Arginine and lysine ask two things of a binding partner: something polar for their charged tips and something greasy for their long stems. This site, on an archaeal pyridoxamine 5'-phosphate oxidase N-terminal domain-containing protein, mixes many such residues with hydrophobic ones, so a binder must negotiate both chemistries.

Target sequence: MEVEMSEEIKQMLDENIVYLATSTTEGKPNVVPVGLAHAISDEEVLIVDVLFKKTRRNLEENPQVAISFTDVKRLESYQLKGKAKIFKNGEIFEKAFDIMRKKAEKRKESLGEIENPEISERARRISEMHKRLRPKAAVLITIEEIYSHIPKGVERR

Starting 81-residue minibinder: GEFEISEADKELVAEAMQLFGGIQLLDIKKKGKKLTVKFQDSDGTKYKAKLKTKKENIEDIFVEFMEALENDDIDVEEFDN

A model of the two together, with the target as the first chain:
């Protein structure tokens, strides 16, 4: 039975900070935030960011990963578990770069609407710095398990 | 003289490093072309890195530093204090 992400999960991946958990083969964990996560199918999540040494080394020796995110507005939390593959070129890598570029542009437009000029200017500078980074790899996670925590008594329509 | 990175620029870089690299800035200094960055990874290991750069604005410096880290083009030295 294949696991399928709901449209709500896909949207929350786009809207919230996502943390990536990796480990050594001996089980030593590492958890970092990732700048961009995007579902490209019902069971695949593409991560595009600069990979620091430890995260990259863990992924190279152990494909087992988890990602986690919390949507504080909905009071919902998710953990998605699966296996990762690293792409350093080719169609998956180029797709990841295009998604990253588009999201950086959209974030820049949204921040330009903030009324506080000092906060808007710093956010704009950060967005431009992110856009200038060119990650050397993209990570494709095939999701195998989904775990959720949704508070009881919260009604959704 | 010595080029001094403003507190506002240090805060900008610290935020960017956390968001894009998952690392915590501990100190950043530039003297002439010598950039020295101290930072902490997600395991709490502290690093000191040195980079020669001709860049003079903080955004260019940040991009160059982060790319050097990703490419292993910069020597990093663990330290304990």
């Amino acid at each position: 039975m294949e696991v399928e992400m709901s449209e709500e999960i896909k949207q929350m991946l786009d809207e919230n900070i996502v943390y990536l958990a990796t480990s050594t083969t001996e089980g030593k964990p590492n958890v970092v935030p990732v700048g961009l996560a995007h579902a490209i199918s019902d069971e695949e999540v593409l991560i595009v960011d600069v990979l620091f040494k430890k995260t990259r080394r863990n992924l190279e020796e152990n494909p087992q990963v988890a990602i986690s995110f919390t949507d504080v507005k909905r009071l919902e939390s998710y953990q998605l578990k699966g296996k990762a593959k690293i792409f350093k070129n080719g169609e998956i890598f180029e797709k990841a770069f295009d998604i990253m570029r588009k999201k950086a542009e959209k974030r820049k437009e949204s921040l330009g609407e903030i009324e506080n000029p000092e906060i808007s200017e710093r956010a704009r500078r950060i967005s431009e710095m992110h856009k200038r980074l060119r990650p050397k790899a993209a990570v494709l996670i095939t999701i195998e398990e989904i775990y959720s925590h949704i508070p009881k008594g919260v009604e959704r329509r | 003289g010595e080029f001094e990175i403003s507190e506002a620029d240090k805060e900008l870089v610290a935020e960017a490093m956390q968001l894009f690299g998952g690392i915590q800035l501990l100190d950043i200094k530039k003297k002439g072309k010598k950039l020295t960055v101290k930072f902490q990874d997600s395991d709490g290991t502290k690093y000191k890195a040195k980079l020669k750069t001709k860049k003079e604005n903080i955004e260019d410096i940040f991009v160059e530093f982060m790319e050097a880290l990703e490419n292993d083009d910069i020597d990093v030295e663990e330290f304990d204090n």

All the structures and binding effects here are computed, and none has been measured. Each mutant is built on the running best, initially this starting design, and replaces it only by ranking higher.

## Mutant 1: L12W

Q: Binder L12, on helix 1, rests against target R122, R125, I126 and M129. What does tryptophan do here?

A: Predicted affinity is lower. No reliable bound structure emerges, perhaps because the large ring does not fit.

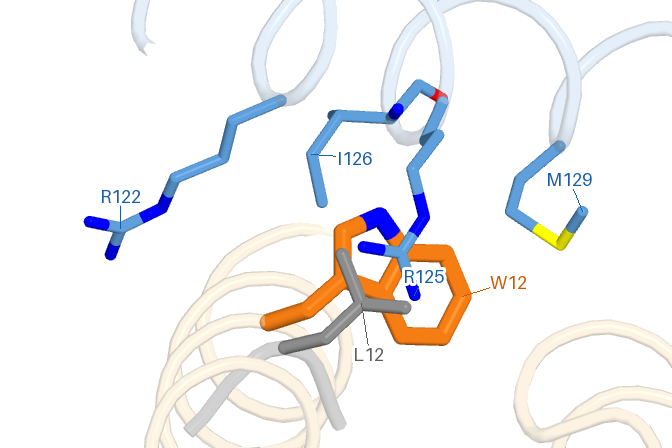
L12W, with the old side chain gray, the new one orange, and target R122, R125, I126 and M129 blue. Throughout, dashed lines are the polar contacts of just the one model drawn; only those that persist from model to model count as bonds in the text.

## Mutant 2: F39Y

Q: On strand 2, binder F39 touches target F52. Does adding a hydroxyl matter?

A: It is predicted to be harmless, with no gain. Y39 keeps no stable target contact, suggesting the original one contributes little.

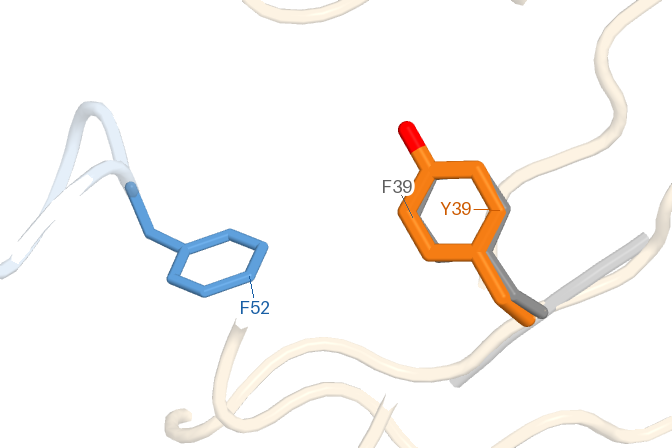
F39Y beside target F52.

## Mutant 3: S42P

Q: Binder loop residue S42 hydrogen-bonds to target N30. How does proline compare?

A: It ranks about level. Proline gives up that bond and lies against target P33, possibly an even trade.

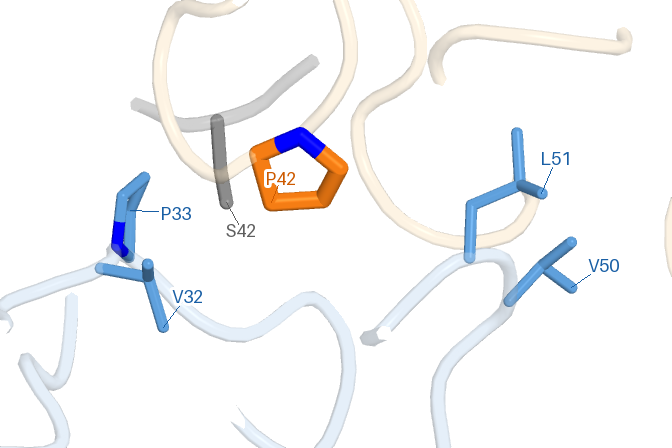
S42P, with the old binder overlaid on the new pose, near target V32, P33, V50 and L51.

## Mutant 4: N71D

Q: Binder N71, on helix 2, leans on target K136. What if it becomes negatively charged?

A: The calculation is indifferent. D71 forms a salt bridge with that lysine, but the cost of shedding water may cancel the benefit.

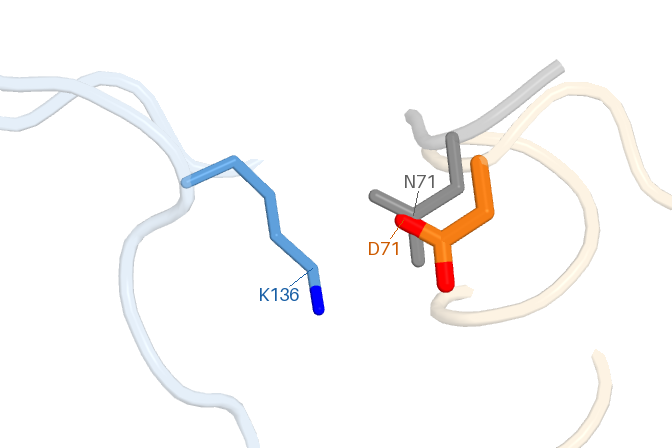
N71D beside target K136.

## Mutant 5: E70M

Q: Binder E70, on helix 2, touches target P135 and K136, with backbone-mediated hydrogen bonds to R56 and K136. How does methionine fare?

A: It is predicted to be tolerated, without improvement. M70 keeps the P135 contact and a hydrogen bond to K136, so the charge seems dispensable.

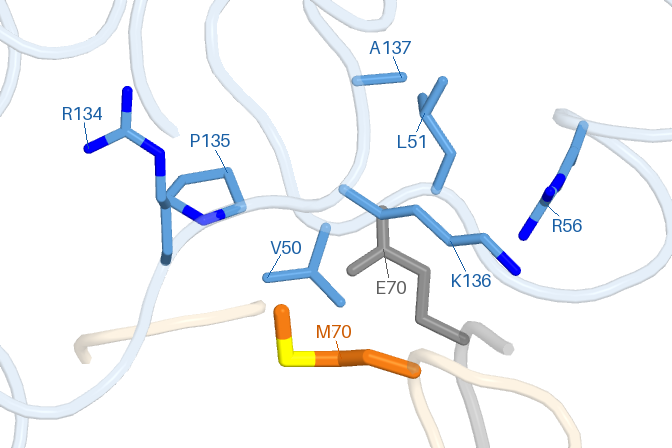
E70M among target V50, L51, R56, P135 and K136.

## Mutant 6: E70I

Q: What about isoleucine in place of that same glutamate, beside target R56, P135 and K136?

A: Predicted affinity is higher, and E70I enters the running best. I70 reaches target V50 and L51 while still touching K136, though two salt bridges elsewhere disappear. Since methionine brings no gain, the compact, branched shape probably matters as well as hydrophobicity.

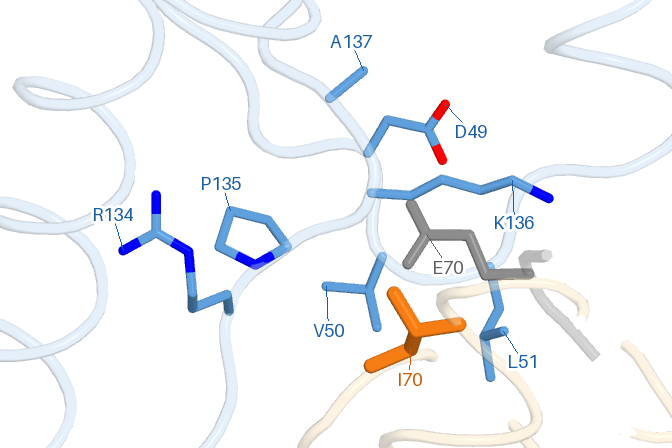
E70I among target V50, L51, P135 and K136.

## Mutant 7: I58V and L69F

Q: On helix 2, binder I58 grazes target R125, and L69 meets target L51. What if the first shrinks and the second grows?

A: The pair is disfavored by the calculation. V58 stays marginal, while F69 adds target K53 and binder I70 loses target L51. The ring may disturb its neighbor, but neither edit is tested alone.

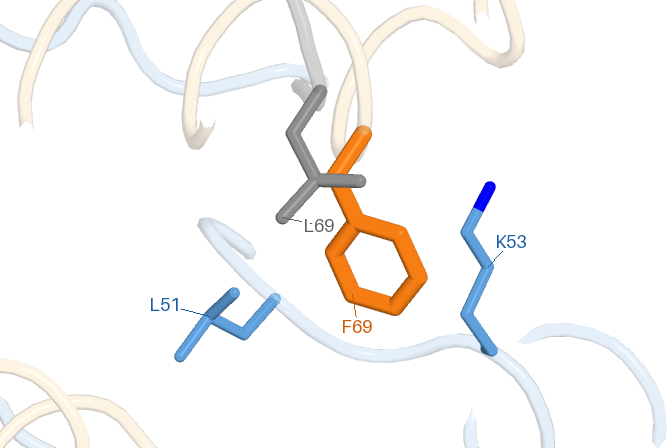
L69F beside target L51 and K53.

## Mutant 8: Q18F

Q: Binder Q18, on helix 1, has no lasting target contact. Does phenylalanine change anything?

A: The ranking hardly moves. F18 finds no partner either, which probably explains why.

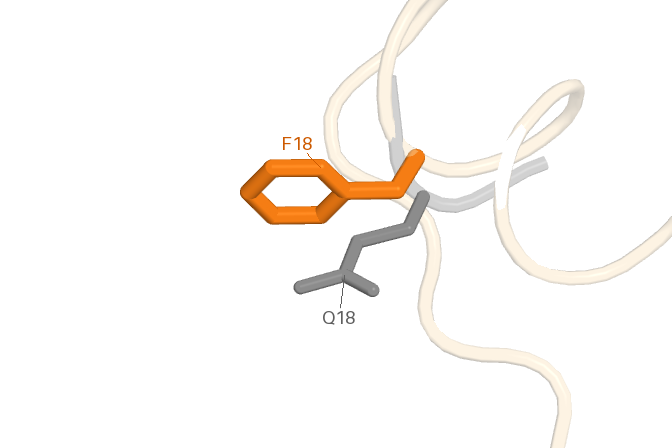
Q18F, with no target residue near enough to draw.

## Mutant 9: G22F and I70M

Q: Binder loop residue G22 lacks a regular partner, while I70 touches target V50, L51 and K136. What do phenylalanine and methionine do together?

A: Predicted affinity is about unchanged, so neither is kept. F22 covers target P33, V34 and G35, while M70 touches target V50, L133 and P135. Both edits could be neutral, or they could cancel.

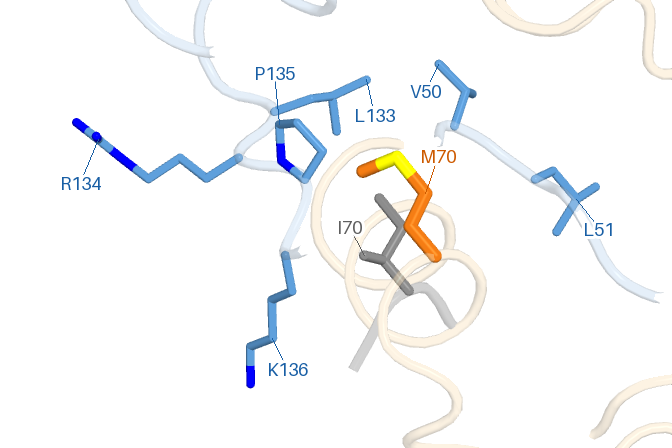
I70M among target V50, L51, L133, P135 and K136.

## Mutant 10: Y47F

Q: Binder Y47, on strand 3, only brushes target K53. Does its hydroxyl count?

A: Removing it is predicted to be harmless but no help. F47 has no persistent contact, and there is apparently little to lose.

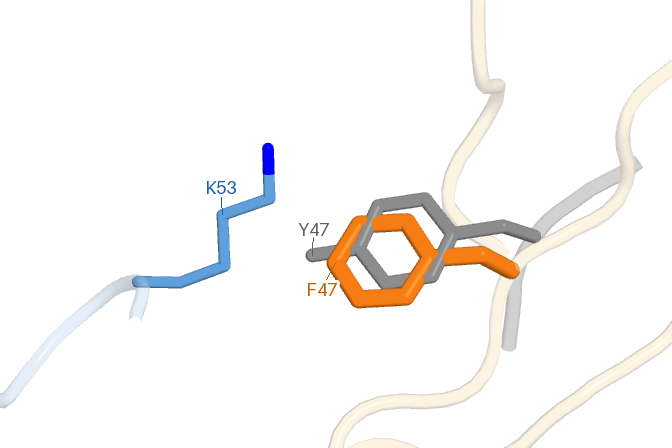
Y47F near target K53.

## Mutant 11: E59I and V63I

Q: On helix 2, binder E59 forms a salt bridge with target R125 and touches M129, while binder V63 meets target M129 and R132. How do two isoleucines fare?

A: They are predicted to be very damaging. Both still pack against the target, adding its E128 and L133, but the salt bridge is gone, and binder A16 and L19 leave target I126. Lost charge pairing, added bulk or both may be responsible.

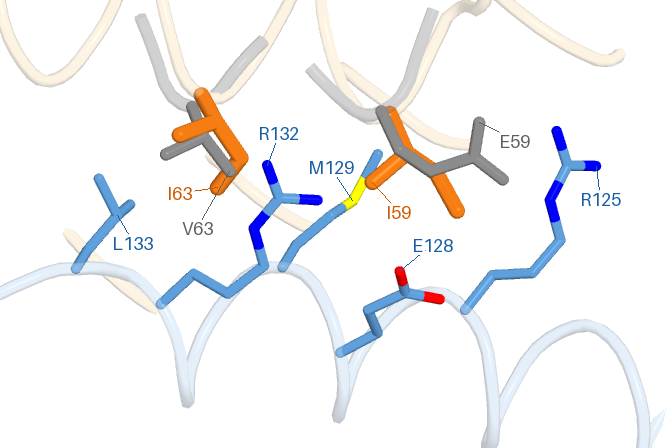
E59I and V63I against target R125, E128, M129, R132 and L133.

## Mutant 12: G22F

Q: Binder G22 still has no steady partner. What does phenylalanine do alone?

A: The calculation favors it, and G22F joins the running best. The ring covers target I17, P33, V34 and G35, probably burying a nonpolar patch that glycine cannot reach. This suggests that I70M offsets the gain in mutant 9.

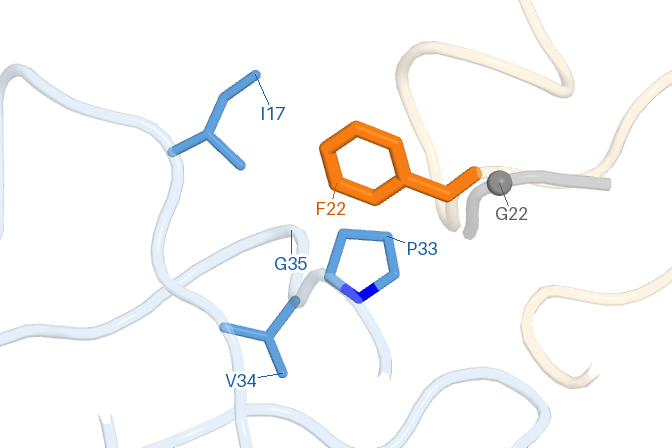
G22F against target I17, P33, V34 and G35.

## Mutant 13: L12K and E59T

Q: Binder L12 touches target R125, I126 and M129, and binder E59 pairs with that same arginine. What happens with lysine and threonine?

A: Predicted affinity is far lower, and the binder cannot be placed reliably. Putting a positive charge near R125 while removing its acidic partner is plausibly costly, though the two effects cannot be separated.

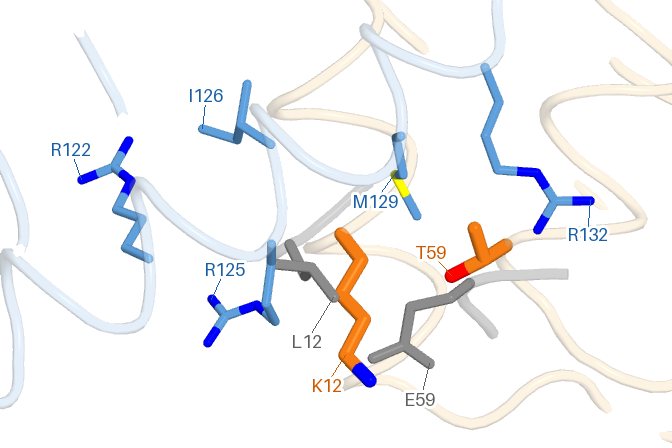
L12K and E59T with target R122, R125, I126, M129 and R132.

## Mutant 14: D60E

Q: Binder D60, on helix 2, makes a salt bridge with target R132. Does a longer acid differ?

A: It ranks much the same and is not kept. The bridge persists, presumably because the flexible arginine accommodates either length.

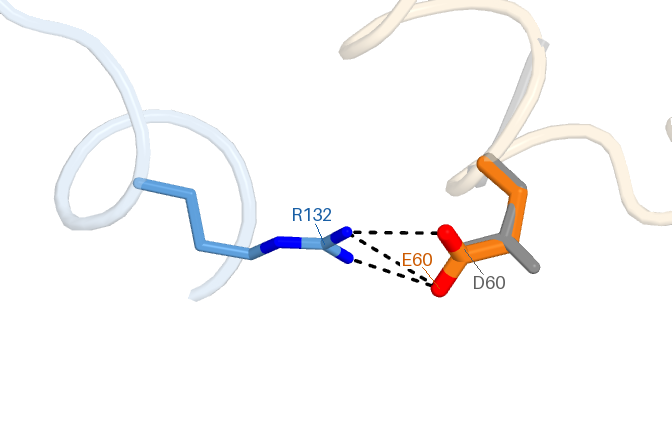
D60E beside target R132.

## Mutant 15: F62V

Q: Binder F62, on helix 2, lies against target M129 and L133. What does valine do?

A: The edit is predicted to be harmful. V62 reaches only M129, and helix 1 rearranges its contacts, with binder A16 and L19 losing target I126. The ring may help seat both helices.

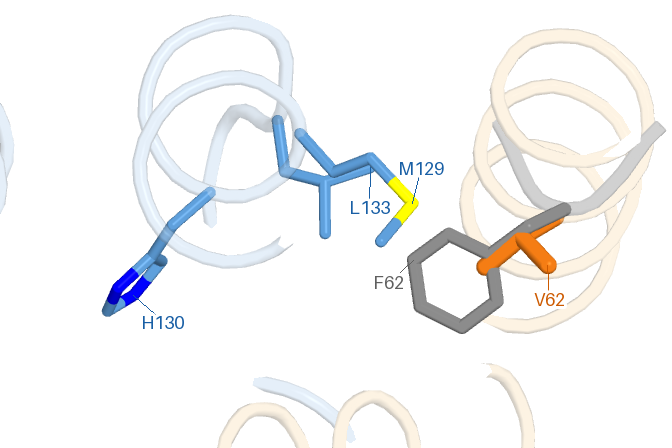
F62V near target M129, H130 and L133.

## Mutant 16: F20V and F39Y

Q: Binder F20, on helix 1, touches target V50, M100, H130 and L133, while binder F39 now has no stable target contact. How do valine and tyrosine compare?

A: This mutant ranks higher, and both edits enter the running best. V20 keeps target V50 and H130, and Y39 stays unengaged. Binder L19, F62 and M66 gain target R107, H130 and L51, respectively. The smaller valine may let its neighbors settle closer, but F39Y is tested alone only on the starting design, so credit remains uncertain.

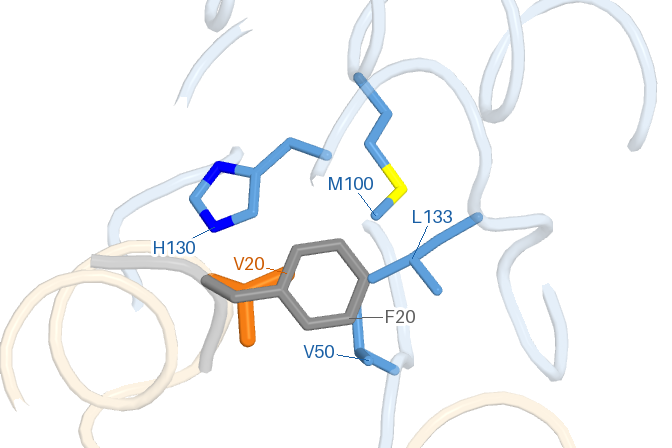
F20V among target V50, M100, H130 and L133.

## Mutant 17: D72W

Q: Binder loop residue D72 forms a salt bridge with target K136. What does tryptophan do there?

A: It is strongly disfavored by the calculation. W72 lies against target D49 and R56 instead, and binder D43 loses hydrogen bonds to target N30 and K54. The new packing probably cannot repay the lost polar interactions.

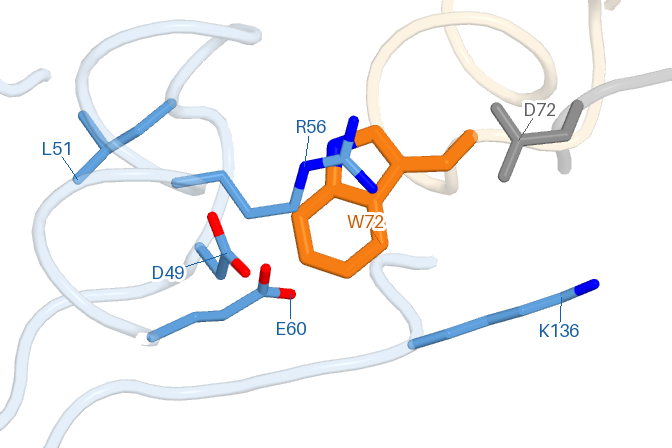
D72W among target D49, L51, R56 and K136.

## What this target wants

The overall best is mutant 16, which carries F20V, G22F, F39Y and E70I. Its predicted affinity is far higher than the starting design's, and its interface is modelled with confidence.

Final sequence: GEFEISEADKELVAEAMQLVGFIQLLDIKKKGKKLTVKYQDSDGTKYKAKLKTKKENIEDIFVEFMEALINDDIDVEEFDN

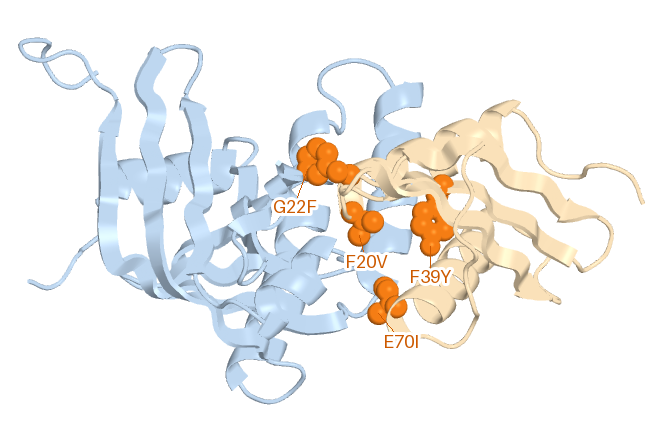
The final complex, with the target pale blue, the binder pale orange and the side chains changed from the start as orange spheres.

The predictions favor hydrophobic side chains sized to each patch. Binder L12 and F62 cover the target helix around M129, isoleucine at 70 meets target V50 and L51, and phenylalanine at 22 covers the patch around target P33. Valine suffices at 20, at least alongside Y39.

Around these, the favored design keeps acids facing positive charges: binder E15, E59, D60 and D72 pair with target R122, R125, R132 and K136, respectively, while binder D43 supplies hydrogen bonds.

The calculations argue against tryptophan at binder positions 12 and 72, valine at 62, and the combination of I58V with L69F. Both double edits that remove E59 also rank far lower, so keeping that acid is the cautious choice.